Designing an antibody against glycine cleavage system H protein

The target, glycine cleavage system H protein: MAKAITELIFRDDLFYSDKHTWAKIEGEFVKIGITDFAQDQLGEILFVELPAVGDTYKKNDTFGQAESAKSVSQLYMPLSGSIVEINNLIEDSAEYVNEEPYDKGWMIVVEYSDSDEIEGLLSKLEYRQQIIAVSA

The starting antibody Fv, numbered sequentially along each chain: VH: EVQLVQSGAEVKKPGSSVKVSCKASGGTFSTYFISWVRQAPGQGLEWMGVIEPLVGETNYAQKFQGRVTITADESTSTAYMELSSLRSEDTAVYYCARNGYNFTVIAYWGQGTLVTVSS VL: NFMLTQPHSVSESPGKTVTISCTRSSGSIAINKVQWYQQRPGSAPTTVIYENNKRRSGVPDRFSGSIDSSSNSASLTISGLKTEDEADYYCQSVDRPLSTLVFGGGTKLTVL

Backbone model:
């Protein structure tokens, strides 16, 4: 069931949180989803609940949840901001979160409010090391 | 105890390459980062790059991109740094260094390897 | 990316207290933690302070680290100065967007 660390996918163009979200910074916007590690740990995802466009959150606030056969997991903001887009495709097809967590499985787009929070996010190197440390 | 033991001093001609080894003992080689840091005579510390031995991935400082290659051999617990197209300004002591529990903190330093580039 | 600026040299008498500064040029010093390394002449560096203010095992209590968000700087303070403290001292932080480590230029401490 669980992938080995060498089978997990990590992308160079992303930042990560210790709550297993990824962030792709594009100008004043950030695209957000859950990592390959997180989807693997959850197993088959049945439902994803996303916020409304216009909602505002602080870093580490819950913005939604994902339900699998095993559990319901809260989804946490990697940085503060306002929701400007949600991925309607995964509300109908939650399997994209499992199959393509970094592509079709994206969840929200946020107009971030505090650019200093970007420097607090983890690089691929740092995030993978955290996964290695807890898996040992 | 974690130890990092580097290969001996080298004298090289301009235009050649050097490969410095760093053997790690103590701890699990594949679960940490190995960085390379150099210091020219009378100068400060300059970070060159890093390898994550478990996955073999590297990241280099922009200044050295294209000239430095960092590799690791898990079976011998040894990391290597190769610097090509050497110039006199590459004369320096080269250190390998190992993180503590995360990438950002260097916890252990090798003894250093002097590389002298002269004609 | 950013720079860490240290004074080139500092000096102080045995038994006194010295403070070495490390100023970050852009972005907040408070976000990414600062390390301090000691390098005696002819020797490899050793880690003395990590994560702003934590002492490495075996480092005397007279070494301490701090940060100051208002000046955007970190400080290494050595009290009860001893002649054996004469060394070069480097601060370091991470550039997370680039996944690189950035060193300050170094400070030569002379104990007179």
């Amino acid at each position: 069931m669980a992938k080995a660390i060498t089978e997990l996918i990590f992308r160079d163009d992303l930042f990560y949180s210790d709550k297993h979200t990824w962030a792709k910074i594009e100008g004043e916007f950030v695209k957000i989803g859950i990592t390959d590690f997180a989807q693997d740990q959850l197993g088959e995802i049945l439902f994803v609940e996303l916020p409304a466009v216009g909602d505002t959150y602080k870093k580490n606030d819950t913005f939604g949840q994902a339900e699998s056969a095993k559990s319901v997991s809260q989804l946490y903001m990697p940085l503060s901001g306002s929701i400007v887009e949600i991925n309607n495709l995964i509300e109908d097809s939650a399997e994209y979160v499992n199959e393509e967590p970094y592509d079709k499985g994206w969840m929200i787009v946020v107009e971030y409010s505090d650019s200093d929070e970007i420097e607090g996010l983890l690089s691929k190197l740092e995030y993978r090391q955290q996964i290695i440390a807890v898996s040992a | 105890e974690v130890q990092l033991v580097q290969s001996g001093a080298e004298v090289k001609k301009p235009g050649s390459s050097v490969k410095v080894s760093c053997k790690a003992s103590g701890g699990t080689f594949s679960t940490y980062f190995i960085s390379w840091v150099r210091q020219a005579p009378g100068q400060g510390l300059e970070w060159m790059g890093v390898i994550e031995p478990l996955v073999g991935e590297t990241n280099y400082a922009q200044k050295f991109q294209g000239r430095v290659t960092i590799t690791a051999d898990e079976s011998t617990s040894t990391a290597y740094m190769e610097l090509s197209s050497l110039r006199s300004e590459d004369t320096a002591v080269y250190y390998c260094a190992r993180n503590g529990y995360n990438f950002t903190v260097i916890a252990y330093w090798g003894q250093g390897t002097l590389v002298t580039v002269s004609s | 990316n950013f720079m860490l600026t240290q004074p080139h040299s500092v000096s102080e008498s045995p038994g006194k207290t010295v403070t070495i500064s490390c100023t970050r040029s852009s972005g907040s010093i408070a976000i990414n933690k600062v390390q301090w390394y000691q390098q005696r002449p002819g020797s490899a560096p050793t880690t003395v302070i990590y994560e702003n203010n934590k002492r490495r095992s075996g480092v005397p209590d007279r070494f301490s680290g701090s940060i100051d968000s208002s000046s955007n700087s970190a400080s290494l303070t050595i009290s009860g100065l001893k002649t054996e403290d004469e060394a070069d001292y480097y601060c370091q932080s991470v550039d997370r967007p680039l996944s690189t480590l950035v060193f300050g230029g170094g400070t030569k401490l002379t104990v007179l």

Every structure and binding effect described here is computed, and none is measured.

Q: Our first trial is heavy-chain V55→K + light-chain I31→V. V55 rests against target R128, and I31 against target D116 and E119. Judge the variant: does predicted binding drop?

A: Yes, steeply. The modelled complex is too uncertain to show new contacts. Lysine may repel target R128, but the shorter valine could also matter. The starting antibody remains the working design.

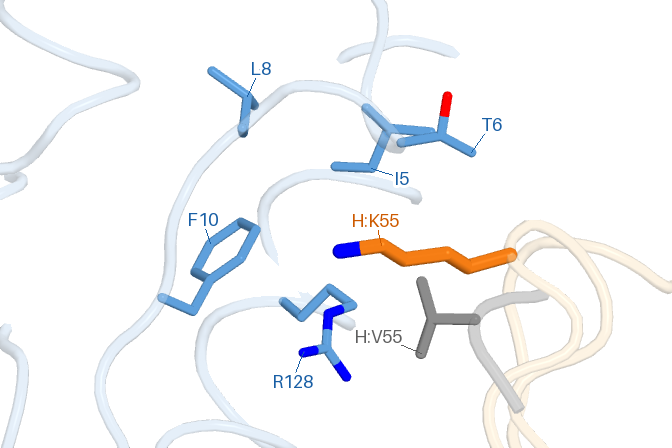
Heavy-chain V55→K, with the old side chain gray, the new one orange, and target I5, T6, L8, F10 and R128 blue. Throughout, dashed lines are the polar contacts of just the one model drawn; a bond that most other predictions lack is treated as absent in the text.

Q: Heavy-chain E52 lies against target R128 and forms a salt bridge with it. What's the verdict on E52→Q?

A: Favourable: predicted binding improves, and we keep the mutation. Glutamine hydrogen-bonds to target R128 and Q129. An amide can both donate and accept hydrogen bonds, which probably suits this pair better than a carboxylate does.

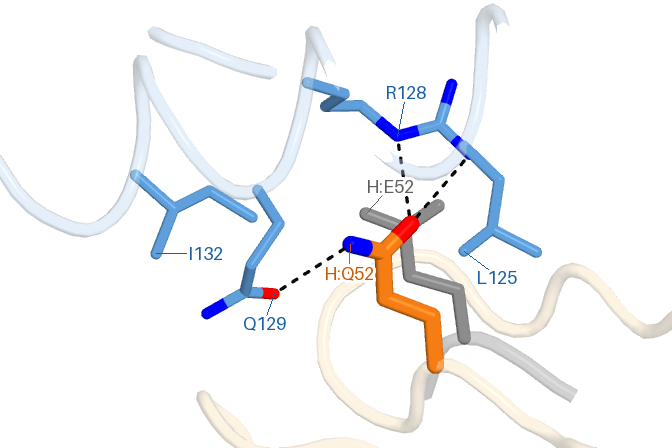
Heavy-chain E52→Q beside target L125, R128, Q129 and I132.

Q: Take heavy-chain F33→A + E57→D + F103→Y. On the target, F33 touches L125 and Q129, E57 salt-bridges to K124 and R128, and F103 touches L125 and E126. True or false: the variant is predicted to outperform the working design.

A: True, and all three mutations carry forward. A33 only grazes target Q129, D57 keeps the bridge to target R128 while meeting L125, and Y103 retains its predecessor's partners. Heavy-chain Q52 and V55 now reach target I132, although heavy-chain T31 loses it. Smaller side chains may let the target helix settle differently, but no single mutation can claim the gain.

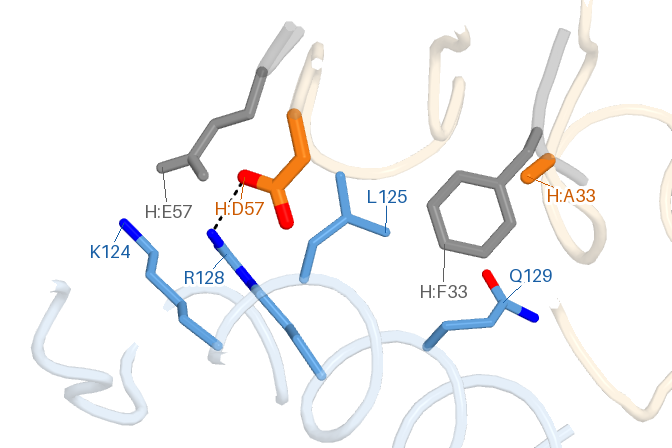
Heavy-chain E57→D + F33→A with target K124, L125, R128 and Q129.

Q: Light-chain N32 hydrogen-bonds to the backbone of target E119. With N32→D, is predicted binding increased, decreased or unchanged?

A: Decreased, so asparagine stays. Aspartate hardly reaches target E119, and several contacts shift elsewhere. The likely trouble is that its side chain cannot donate that hydrogen bond and brings negative charge to an acidic patch.

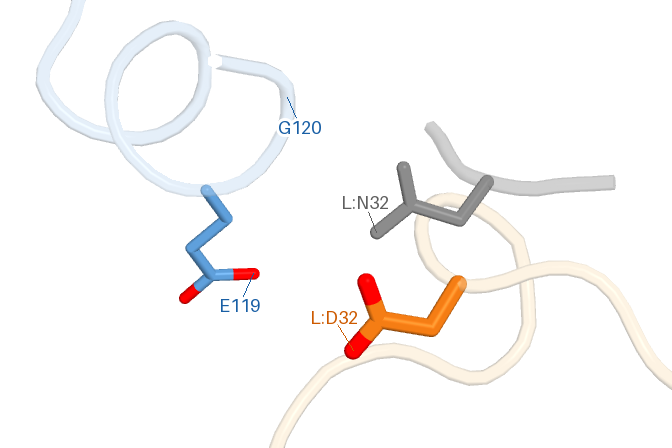
Light-chain N32→D near target E119 and G120.

Q: Consider heavy-chain D57→W + light-chain I31→R + light-chain S99→Y. On the target, D57 contacts L125 and R128, I31 touches D116 and E119, and S99 hydrogen-bonds to S123 and touches E126. Does this trial bring stronger predicted binding?

A: No, it weakens greatly, and the working design stands. No reliable arrangement of the complex emerges. Three larger side chains may crowd the interface while sacrificing a salt bridge and a hydrogen bond.

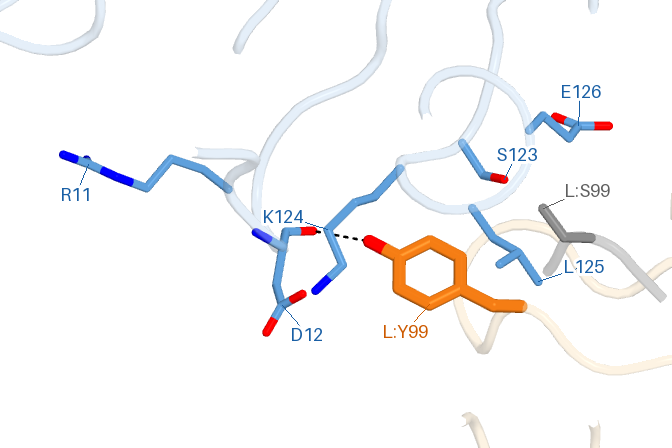
Light-chain S99→Y among target R11, D12 and S123 to E126.

Q: Now judge heavy-chain T31→N + Y103→R. T31 makes a backbone hydrogen bond to target Q129, and Y103 lies over target L125 and E126. Does predicted binding drop?

A: Yes, sharply, so we keep neither. The antibody cannot be placed with confidence, leaving the cause open. Losing the aromatic ring over target L125 is one plausible cost.

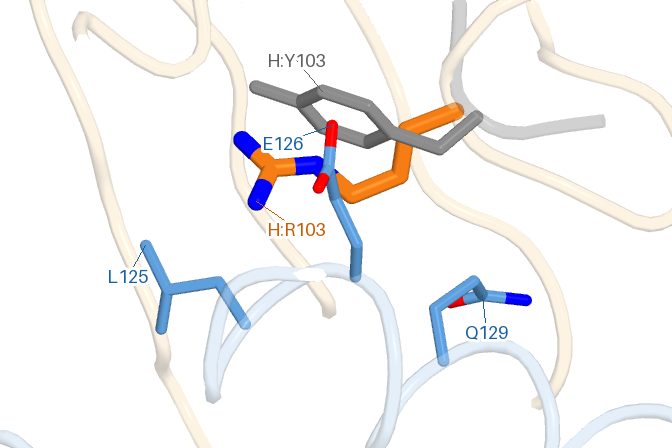
Heavy-chain Y103→R with target L125, E126 and Q129.

Q: Heavy-chain V55 sits against target R128 and I132. What's the verdict on V55→S?

A: Unfavourable, with weaker predicted binding, so valine stays. Serine still touches target R128 but loses I132. Since this mutation comes alone, it suggests that the position benefits from nonpolar surface that reaches the isoleucine.

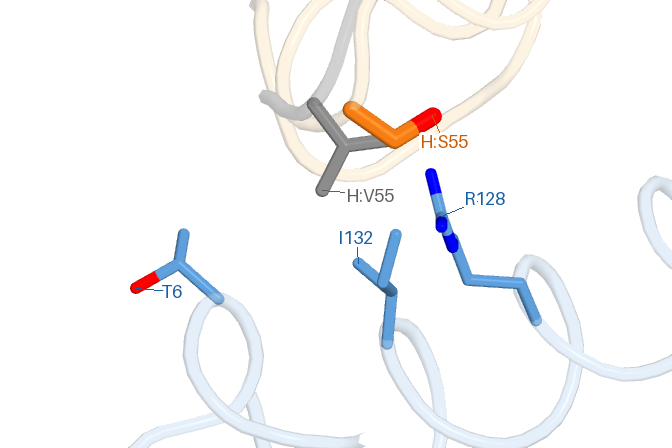
Heavy-chain V55→S beside target T6, R128 and I132.

Q: Next comes heavy-chain A33→F + light-chain R96→N + light-chain S99→D. A33 skims target Q129, R96 runs along target E119 to L122 and salt-bridges to E126, and S99 hydrogen-bonds to target S123. True or false: this variant is predicted to beat the working design.

A: False: it falls far short and is set aside. F33 regains target L125 and Q129. N96 hydrogen-bonds to the target backbone at E119 and L121, but the salt bridge is gone. D99 keeps the bond to target S123 while sitting close to E126. Removing a positive charge and adding a negative one beside that glutamate probably hurts, though the effects cannot be separated.

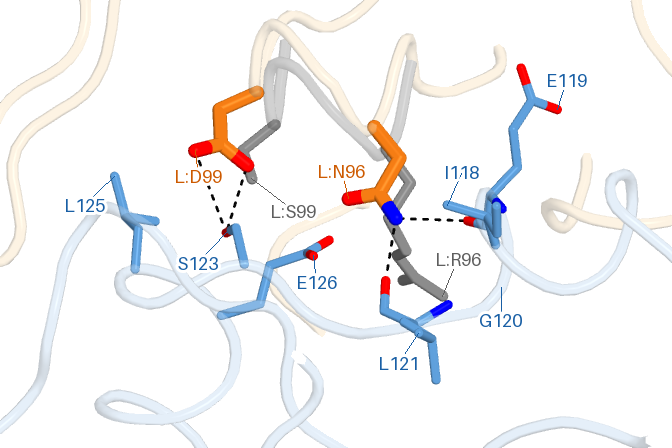
Light-chain R96→N + S99→D with target I118 to L121, S123, L125 and E126.

Q: Try heavy-chain A33→R + heavy-chain Y101→G + light-chain G27→D. A33 and G27 just brush target Q129 and E119 respectively, while Y101 leans on target A133. Is predicted binding increased, decreased or unchanged?

A: Greatly decreased, and nothing carries forward. Without a trustworthy structure we can only speculate: arginine may crowd the interface, glycine may loosen its loop, and aspartate may repel target E119.

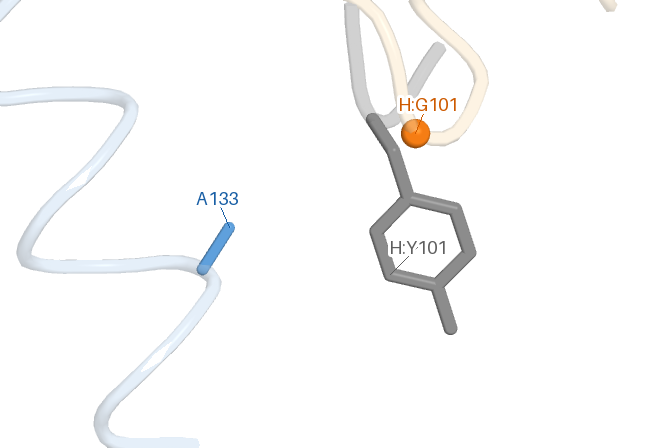
Heavy-chain Y101→G near target A133, with the variant superimposed on the earlier design.

Q: Heavy-chain L54 touches target I132, and light-chain I31 touches target D116 and E119. Does L54→D + I31→L strengthen predicted binding?

A: No, it weakens, and we leave both behind. D54 meets target T6 and gains a salt bridge to R128, while L31 keeps only target E119. Heavy-chain positions 52, 54 and 55 all lose target I132, and the hydrogen bond from heavy-chain Q52 to target Q129 disappears. The new charge pair apparently cannot repay these losses.

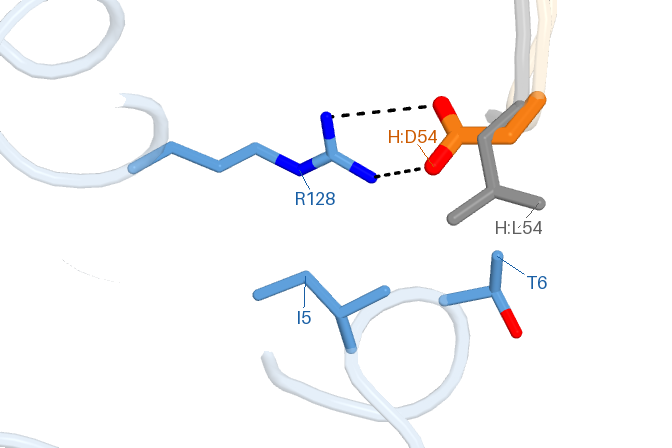
Heavy-chain L54→D with target I5, T6 and R128, the old binder superimposed on the new complex.

Q: Judge heavy-chain D57→Q + light-chain N32→Q + light-chain R96→N. D57 and R96 form salt bridges to target R128 and E126 respectively, and N32 bonds to the target backbone at E119. Does predicted binding drop?

A: Yes, by a wide margin, so the working design is unchanged. The new contacts cannot be read reliably. Giving up both salt bridges with no replacement charge is a reasonable suspect.

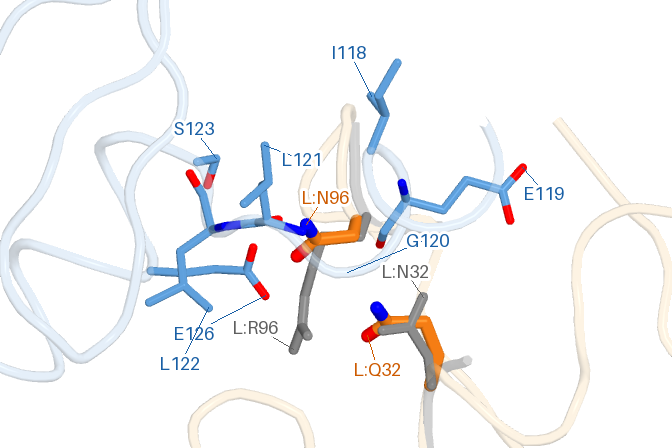
Light-chain R96→N + N32→Q with target I118 to S123 and E126, the variant overlaid on the earlier design.

Q: Heavy-chain V55 contacts target R128 and I132, while light-chain R96 spans target E119 to L122 and pairs with E126. What's the verdict on V55→F + R96→K?

A: Favourable: predicted binding improves, and both join the working design. F55 keeps valine's partners and adds target I5, T6 and F10. K96 gives up the stretch from target E119 to L122 but preserves the salt bridge. A ring filling a largely nonpolar patch would fit the poorer results with serine and lysine at heavy-chain 55, although this trial does not isolate it.

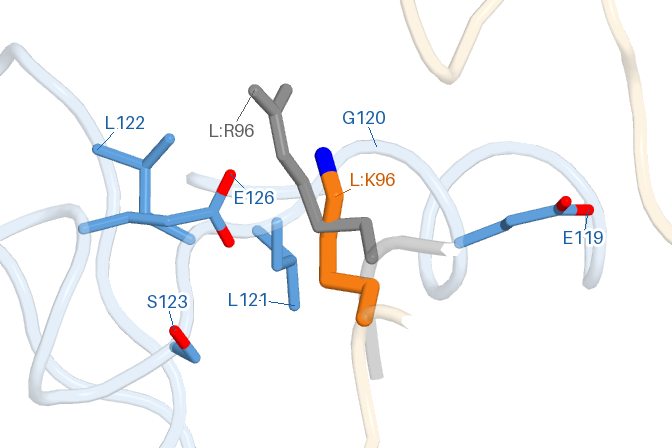
Light-chain R96→K alongside target E119 to S123 and E126.

Q: Take heavy-chain T31→N + light-chain N32→R + light-chain K96→N. T31 has its backbone bond to target Q129, N32 hydrogen-bonds to target E119, and K96 pairs with target E126. True or false: the variant is predicted to outperform the working design.

A: True, and we keep all three. N31 retains the backbone bond and adds target I132. R32 takes over the salt bridge to target E126, and both R32 and N96 hydrogen-bond to the target backbone at E119 and L121. Light-chain R24 also regains a bridge to target E119. Both new asparagines appear in earlier losing combinations, so a group's failure need not condemn each member. N96 may work here because R32 supplies the missing charge.

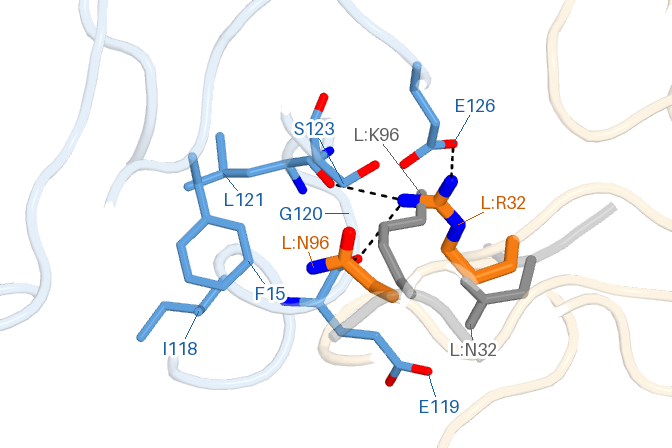
Light-chain K96→N + N32→R with target F15, I118 to L121, S123 and E126.

Q: Heavy-chain Y101 rests on target A133, and light-chain P97 now has no consistent target partner. With Y101→N + P97→I, is predicted binding increased, decreased or unchanged?

A: Increased, and both are kept. N101 still touches target A133, I97 settles against target F15, and light-chain S28 gains a backbone hydrogen bond to target E119. The added hydrophobic contact may help, though either mutation could be responsible.

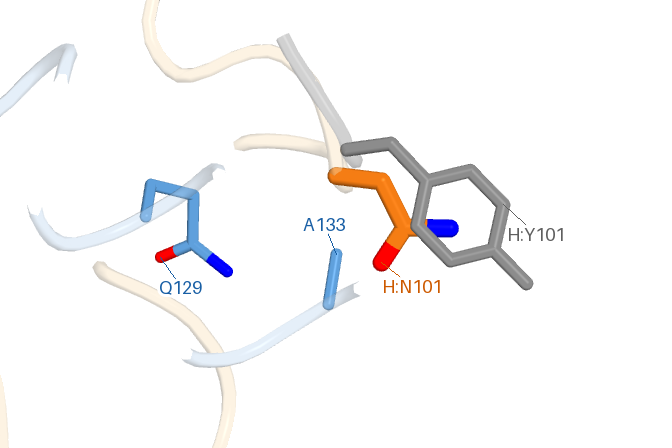
Heavy-chain Y101→N beside target Q129 and A133.

That variant is the best overall, predicted to bind far better than the start. It carries heavy-chain T31→N + F33→A + E52→Q + V55→F + E57→D + Y101→N + F103→Y and light-chain N32→R + R96→N + P97→I.

Its sequence: VH: EVQLVQSGAEVKKPGSSVKVSCKASGGTFSNYAISWVRQAPGQGLEWMGVIQPLFGDTNYAQKFQGRVTITADESTSTAYMELSSLRSEDTAVYYCARNGNNYTVIAYWGQGTLVTVSS VL: NFMLTQPHSVSESPGKTVTISCTRSSGSIAIRKVQWYQQRPGSAPTTVIYENNKRRSGVPDRFSGSIDSSSNSASLTISGLKTEDEADYYCQSVDNILSTLVFGGGTKLTVL

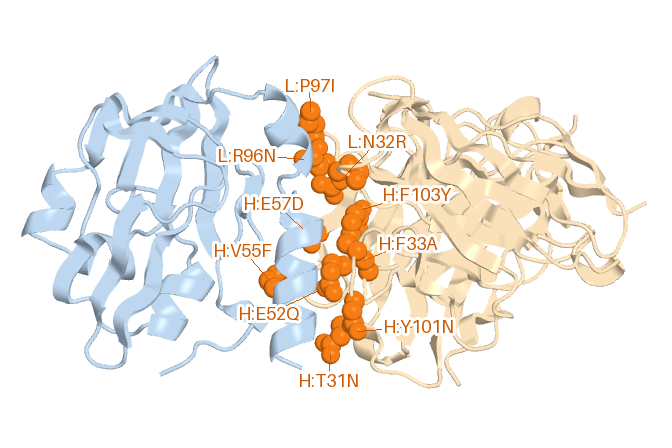
The whole final complex, with the target pale blue, the binder pale orange and side chains that differ from the start as orange spheres.

So what does this target want? On the heavy chain, the predictions favour leucine at 54 and phenylalanine at 55 over the target patch around I5 and I132, a neutral amide at 52, an acid at 57 facing target K124 and R128, and an aromatic ring at 103 over target L125. A small residue at 33 has support only from combined mutations.

On the light chain, they favour a positive charge that reaches target E126, from either 32 or 96, and hydrogen-bond donors for the target backbone at E119 and L121. Serine at 99 suits target S123, and a hydrophobic residue at 97 appears to suit target F15. They argue against acids at light-chain 32 or 99, polar replacements at heavy-chain 54 or 55, and leaving target E126 without a positive partner.